The target is a thioesterase from Bacilli: MIGVKKIVVKDEDIDGLNHVNNSVYLNYLETARENWYINAAGYSYEDFHKENLGTAVLRIDILYKKEAVLHDVLSVTTTPKKLGNTSFVFEQKIRNEKDEVVCEAVVTKVMIDLTTRKSVPVIDSIARNF

The starting binder is an antibody Fv, with its heavy (HC) and light (LC) chains each numbered sequentially: VH: QVQLVQSGAEVKKPGASVKVSCKASGYTFLLYNIHWVRQAPGQGLEWMGYINPNNGNTKYHQNFKDRVTMTRDTSISTAYMELSRLRSDDTAVYYCARTSLPLDDSNIFSYWGQGTTVTVSS VL: DIVMSQSPSSLSASVGDRVTITCKSSQSIYSDDLDNNLLAWYQQKPGKSPKLLIYWASRRFSGVPDRFSGSGSGTDFTLTISSLQPEDFATYYCQQGYSGATFGQGTKLEIK

In silico complex, binder last:
Amino acid sequence: MIGVKKIVVKDEDIDGLNHVNNSVYLNYLETARENWYINAAGYSYEDFHKENLGTAVLRIDILYKKEAVLHDVLSVTTTPKKLGNTSFVFEQKIRNEKDEVVCEAVVTKVMIDLTTRKSVPVIDSIARNF
Amino acid sequence: QVQLVQSGAEVKKPGASVKVSCKASGYTFLLYNIHWVRQAPGQGLEWMGYINPNNGNTKYHQNFKDRVTMTRDTSISTAYMELSRLRSDDTAVYYCARTSLPLDDSNIFSYWGQGTTVTVSS
Amino acid sequence: DIVMSQSPSSLSASVGDRVTITCKSSQSIYSDDLDNNLLAWYQQKPGKSPKLLIYWASRRFSGVPDRFSGSGSGTDFTLTISSLQPEDFATYYCQQGYSGATFGQGTKLEIK
Repeated sequence: MIGVKKIVVKDEDIDGLNHVNNSVYLNYLETARENWYINAAGYSYEDFHKENLGTAVLRIDILYKKEAVLHDVLSVTTTPKKLGNTSFVFEQKIRNEKDEVVCEAVVTKVMIDLTTRKSVPVIDSIARNF
Repeated sequence: QVQLVQSGAEVKKPGASVKVSCKASGYTFLLYNIHWVRQAPGQGLEWMGYINPNNGNTKYHQNFKDRVTMTRDTSISTAYMELSRLRSDDTAVYYCARTSLPLDDSNIFSYWGQGTTVTVSS
Repeated sequence: DIVMSQSPSSLSASVGDRVTITCKSSQSIYSDDLDNNLLAWYQQKPGKSPKLLIYWASRRFSGVPDRFSGSGSGTDFTLTISSLQPEDFATYYCQQGYSGATFGQGTKLEIK
């Protein structure tokens, strides 16, 4: 299942060059992945906490294609791409209101047991979306 | 290039049903809602409802909710609108339209199908 | 339903004229989430599908000539064509996207 998160660019997102700071795109991508777990996989923060589970970013490959400016409306898509035993990969794209890709990323996540801090098999709620 | 290609014209009798198809290409089908809008001869545009192709959820305008069914087949990137218990005042051109933004609640339509003429006559 | 009232219903004008079409919604169509008024303008020629001109009240869609502009907020919205061209003679519709979608009744723009 593909997730979509809408973001309106705000003043705090803008650097001294009047464009979205490169590091802010990572926050947009993270917010969209959190939305994906809840809305696409049906696995809330409370569910993660009860199971003492987390996810961690192992790798992000990011490409900045176009700038974004104050008041732009961005759509962040999160697409399941690859499932491993303890890891999974998202493809994420950020589009502007003109349907142009502003940013794209490939994000490798690992499932972690928070007590042992070791990787564990990807839970069914996540895995069945791949 | 984004394209929405609709099925051909239909002639129906009152009381029958019609099912219009809308084949999408040039984009990721699951990401964008498909809306249906009709236009009676010499009249304005009337919104009928939409389908979210990602999960299959629909929203219908009150005037059609008892008679319209919107579906999709994700394997062939196709949306469908079926209108039942047809009346002569259902004679219109039926359009499918795609929203501008992914899964967008702003309901603004940047791409339109060519239209399907449905004629209901006794 | 949110009612969209367009004015005028029809209009005769000459090439080069400035034309204004108005649209009123029966309630606010402002989206807090998008920080925009969810109002669009479409052009339709006989036998053709509608074409998007203006979205979110004032933003010009890709490929739309500069002579088309939109303005307004709250419930009152305006489409302006600053200098009519021969290809601009068509029917124009406003549309709210806030709750479902509702179209105005249309404005037929004819050559004088």

No experiment stands behind the structures or binding outcomes that follow; all are computed predictions.

HC L103, in CDR-H3, rests against target V4 and hydrogen bonds through its backbone to target K6. Is it true, as a colleague might think, that HC L103G binds more poorly than the starting design?

Prediction: No, it binds more strongly, and it becomes the incumbent, the design on which further replacements are made. Glycine only grazes V4 and K6, but HC D105 gains a salt bridge to target K6. A smaller, more flexible residue probably lets the loop bring those charges together.

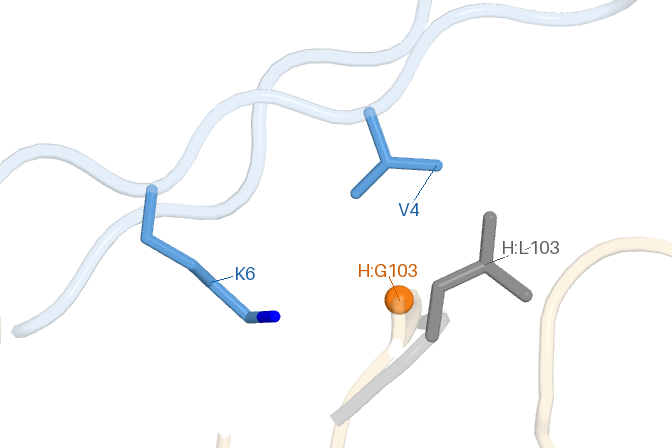
HC L103G beside target V4 and K6, with the old side chain in gray, the new residue in orange and target residues in blue. Dashes in these pictures mark polar contacts in a single prediction; the description keeps to bonds found in a majority of the models.

HC L31, in CDR-H1, lies against target I2 and T77. Is HC L31G worse at binding than the incumbent?

Prediction: Yes, far worse, so leucine stays. No reliable bound arrangement emerges. Glycine has no side chain with which to cover I2 and T77, and losing that nonpolar contact is the likely cost.

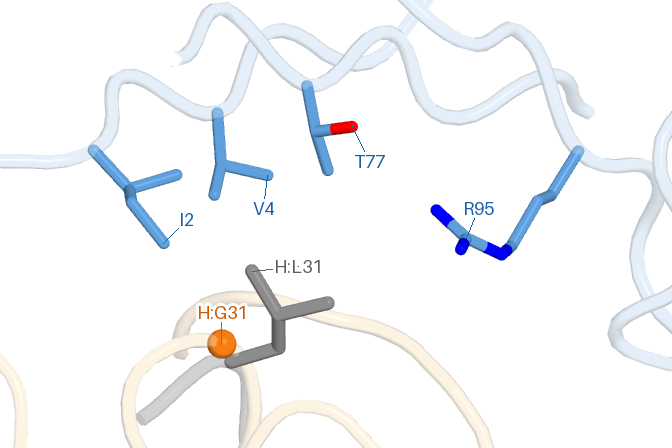
HC L31G with target I2, V4, T77 and R95.

LC W56, in CDR-L2, leans on target V73. What word describes the binding consequence of LC W56V?

Prediction: Decline, and a steep one, so tryptophan stays. The binder cannot be placed on the target with confidence. Valine is also hydrophobic, but presumably too short to cover the surface that the broad indole ring reaches.

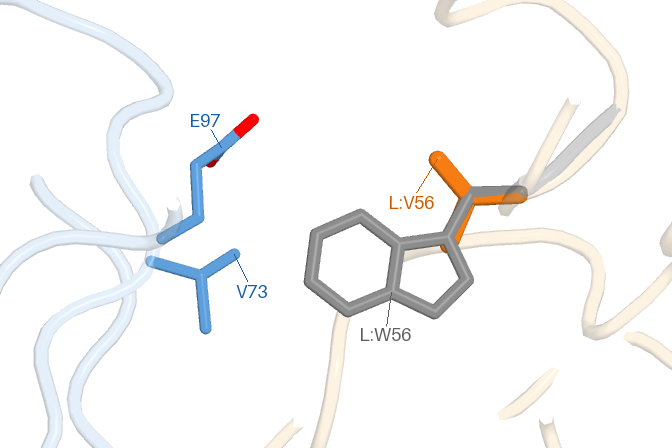
LC W56V, laid onto the earlier design's pose, with target V73 and E97.

Back in CDR-H3, HC G103 only brushes target V4 and K6. Might HC G103H make this a weaker binder?

Prediction: Yes, a much weaker one, and glycine is kept. There is no dependable complex to inspect. Since glycine also outperforms leucine here, the loop may need flexibility or room that a histidine ring denies it.

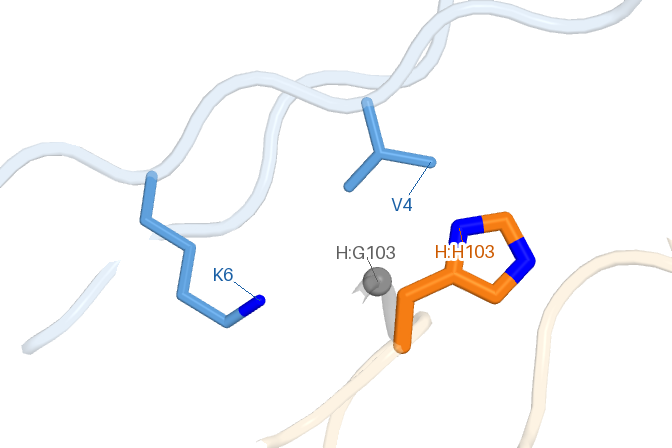
HC G103H with target V4 and K6.

LC R59, in CDR-L2, lies along target E97 and forms a salt bridge with it. How does LC R59G change binding?

Prediction: It leaves binding about as it is, and the incumbent keeps its arginine. Glycine makes no lasting contact, HC L101 no longer touches target K6, and LC Y55 loses its hydrogen bond to target E97. The contacts do not explain why these losses cost so little.

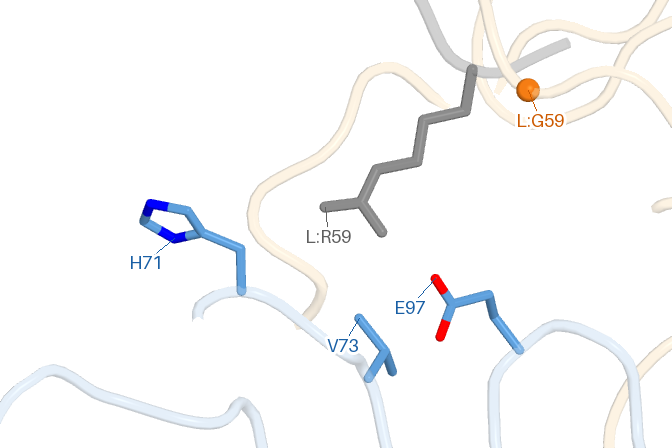
LC R59G with target H71, V73 and E97.

HC L101, in CDR-H3, nestles against target K6 and E97. What happens to predicted affinity with HC L101F?

Prediction: It falls sharply, and leucine remains. The modelling yields no convincing way for the two proteins to meet. Both side chains are nonpolar, so shape is the likelier problem: a rigid, flat ring may not fit where a branched leucine does.

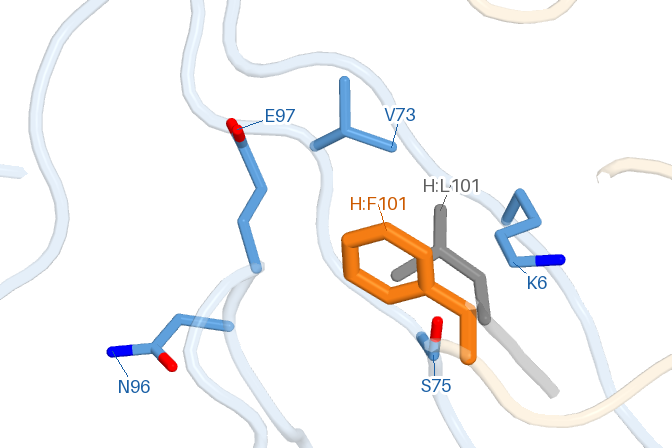
HC L101F with target K6, V73, S75, N96 and E97.

HC L30, in CDR-H1, sits against target I2. Suppose a colleague expects HC L30I to bind more poorly than the incumbent: would you agree?

Prediction: Binding is comparable, and the replacement is not carried forward. Isoleucine meets I2 as leucine does. This contact seems to accept either branching pattern in a hydrophobic side chain of this size.

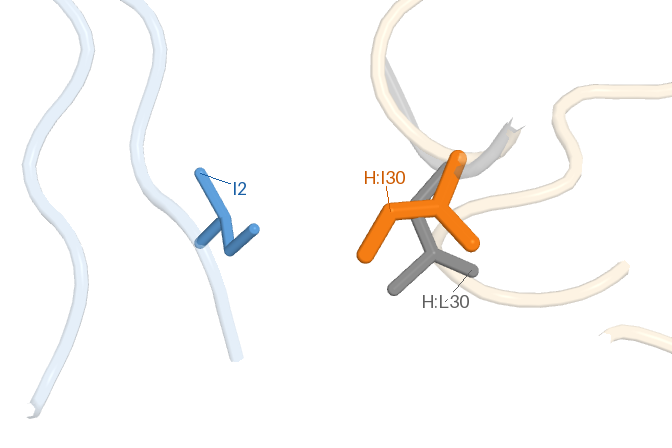
HC L30I with target I2.

LC D35, in CDR-L1, forms a salt bridge with target K10. Is the LC D35E design worse at binding than the incumbent?

Prediction: No, it is better, and LC D35E joins HC L103G in the new incumbent. Glutamate keeps the bridge to K10 and also settles against target V8. Its extra methylene plausibly supplies the reach for that nonpolar contact without sacrificing the charge pair.

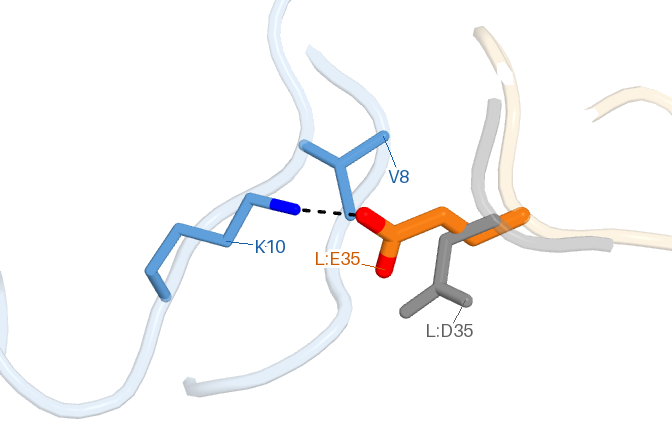
LC D35E with target V8 and K10.

HC G103 still makes only glancing contact with target V4 and K6. What does HC G103W do to binding?

Prediction: Decline, by a wide margin, so glycine stays. Tryptophan presses against target I2 and V4, HC D104 meets target K6, and LC R59 gains a hydrogen bond to the backbone of target H71. However, HC L30 and HC N54 both lose hold of I2, and HC D105 no longer lies against K6. The ring appears to win its contacts by displacing others, which fits glycine's advantage over leucine and histidine as well.

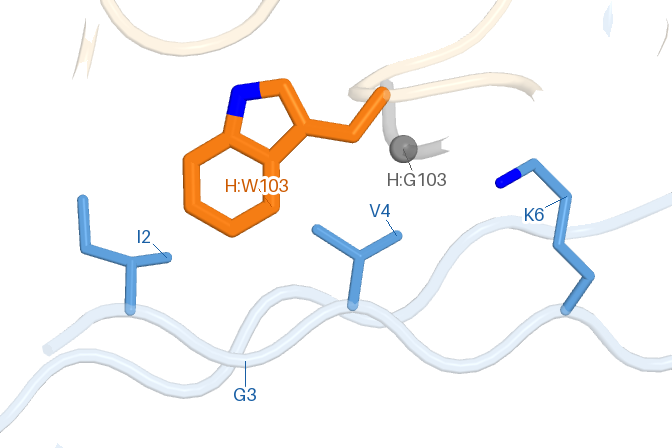
HC G103W with target I2, G3, V4 and K6.

Consider HC L31 again, covering target I2 and T77. Can you tell whether HC L31R makes a weaker binder?

Prediction: Yes, a far weaker binder, and the incumbent stands. Its position on the target is too uncertain for contacts to be read. A long, positively charged side chain probably suits this patch poorly, and nearby target R95 may repel it.

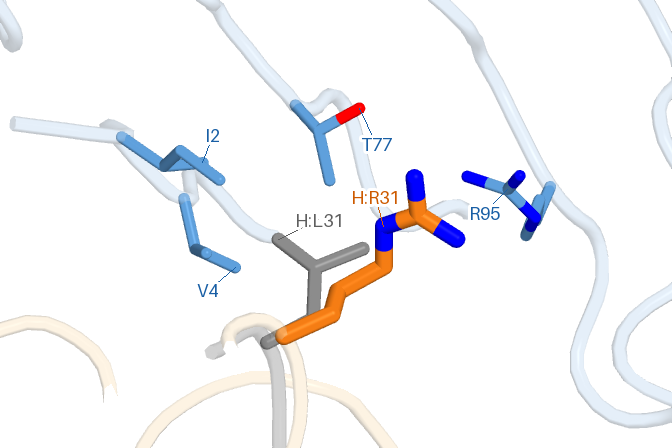
HC L31R with target I2, V4, T77 and R95.

LC D33, in CDR-L1, scarcely reaches target V8. Briefly, how does LC D33W change binding?

Prediction: It erodes binding severely, so aspartate is retained. No trustworthy complex results, and the faint original contact does not explain so large a loss. Tryptophan may crowd the interface, or the negative charge may matter near target K6.

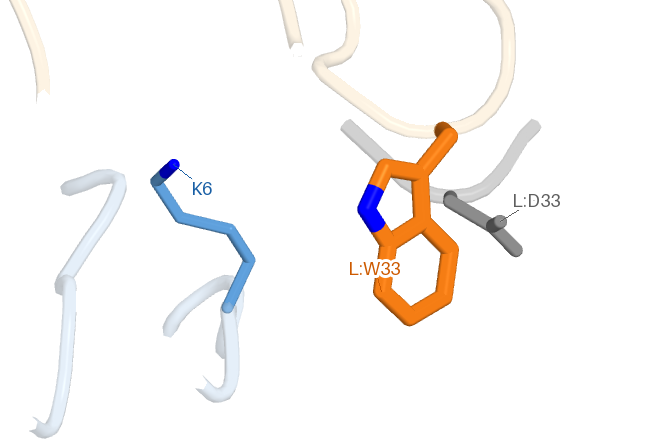
LC D33W with target K6.

The incumbent still has HC L31 against target I2 and T77. How does predicted affinity respond to HC L31E?

Prediction: It falls, though less than with glycine or arginine, and leucine stays. Glutamate keeps both contacts, hydrogen bonds to T77 and forms a salt bridge with target R95, while HC P102 also reaches T77. At target E97, however, LC Y55 loses its hydrogen bond and LC R59 its close packing. The new polar bonds may not repay those losses and the cost of stripping water from a charge beside I2.

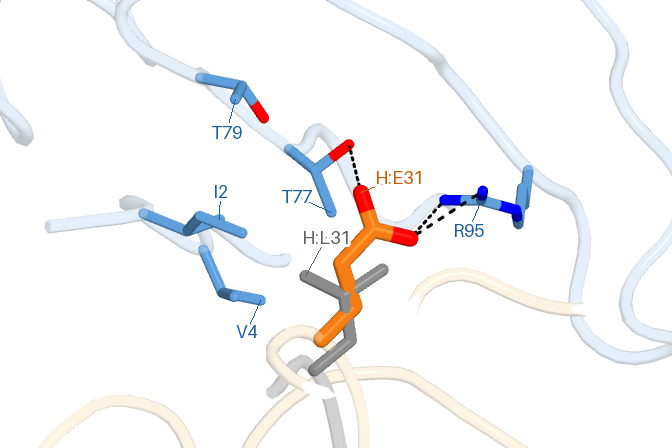
HC L31E with target I2, V4, T77, T79 and R95.

HC Y32, in CDR-H1, rests on target D99 and hydrogen bonds to it. If a colleague says HC Y32Q binds more poorly than the incumbent, what is your opinion?

Prediction: It does bind more poorly, by a large margin, and tyrosine is kept. The design finds no well-defined seat on the target. Glutamine can form hydrogen bonds too, so tyrosine's advantage probably lies in the ring, which offers a flat surface and holds the hydroxyl in place.

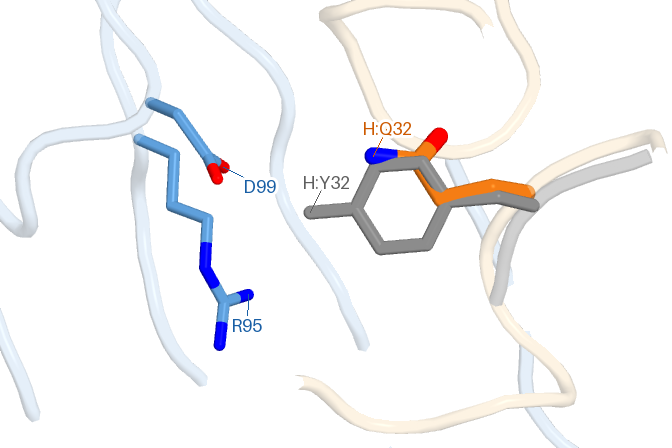
HC Y32Q with target R95 and D99.

HC S100, in CDR-H3, just skims target D99. Would you say HC S100L makes this a weaker binder?

Prediction: Not weaker; stronger, in fact, and the replacement is kept. Leucine itself only brushes target E97. LC R59 gains a hydrogen bond to the backbone of target H71, while HC Y32 and HC D105 lose their packing against target D99 and K6, respectively, but keep their polar bonds. These contacts do not clearly explain the gain; leucine may help shape the loop.

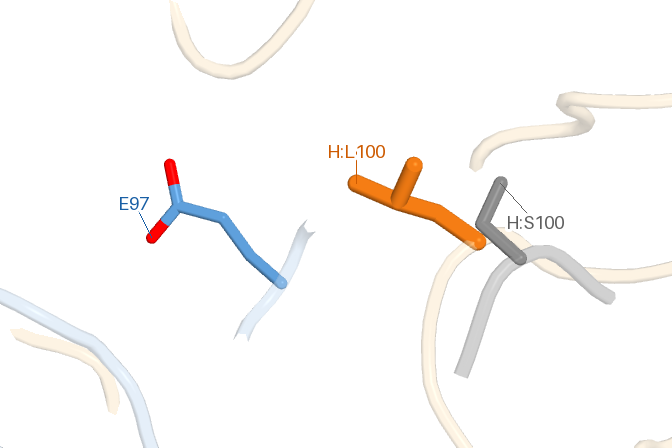
HC S100L with target E97.

The best design overall carries HC L103G, LC D35E and HC S100L. It is predicted to bind far better than the start, with moderate confidence in its modelled interface.

Its sequence is: VH: QVQLVQSGAEVKKPGASVKVSCKASGYTFLLYNIHWVRQAPGQGLEWMGYINPNNGNTKYHQNFKDRVTMTRDTSISTAYMELSRLRSDDTAVYYCARTLLPGDDSNIFSYWGQGTTVTVSS VL: DIVMSQSPSSLSASVGDRVTITCKSSQSIYSDDLENNLLAWYQQKPGKSPKLLIYWASRRFSGVPDRFSGSGSGTDFTLTISSLQPEDFATYYCQQGYSGATFGQGTKLEIK

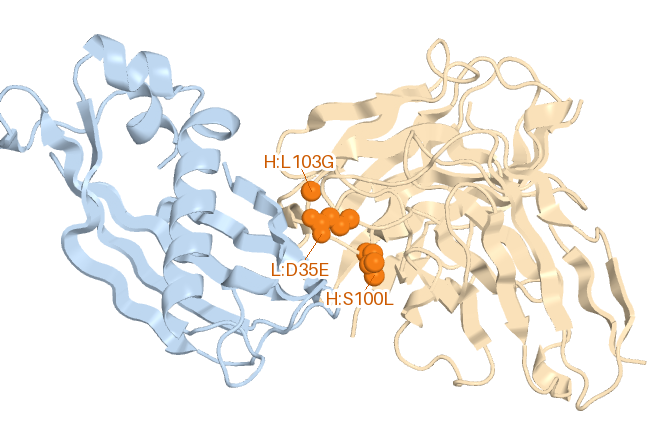
The whole final complex, with the target in pale blue, the binder in pale orange and the side chains that differ from the start as orange spheres.

What, then, does this target want from a binder? The predictions favor hydrophobic side chains of particular shapes: leucine at HC 31 over target I2 and T77, leucine at HC 101 against target K6 and E97, and tryptophan at LC 56 over target V73. At HC 30, leucine and isoleucine serve about equally. In CDR-H3 they also favor leucine at HC 100 and glycine at HC 103, both apparently acting indirectly.

For the target's charged residues, the predictions favor glutamate at LC 35, which pairs with target K10 while touching target V8, and tyrosine at HC 32, facing target D99. LC R59 pairs with target E97 but appears dispensable. Other modelled contacts go untested by replacement: HC D105 and HC R98 form salt bridges with target K6 and D99, respectively, HC P102 covers target V4 and S75, HC N54 bonds to the backbone of target I2, and LC Y55 bonds to target E97.

The predictions disfavor glycine or a charge at HC 31, bulk at HC 103, aromatic rings at HC 101 and LC 33, and giving up the rings at HC 32 and LC 56. They favor judging a replacement by the whole interface, since a side chain can gain contacts of its own while the design loses predicted affinity.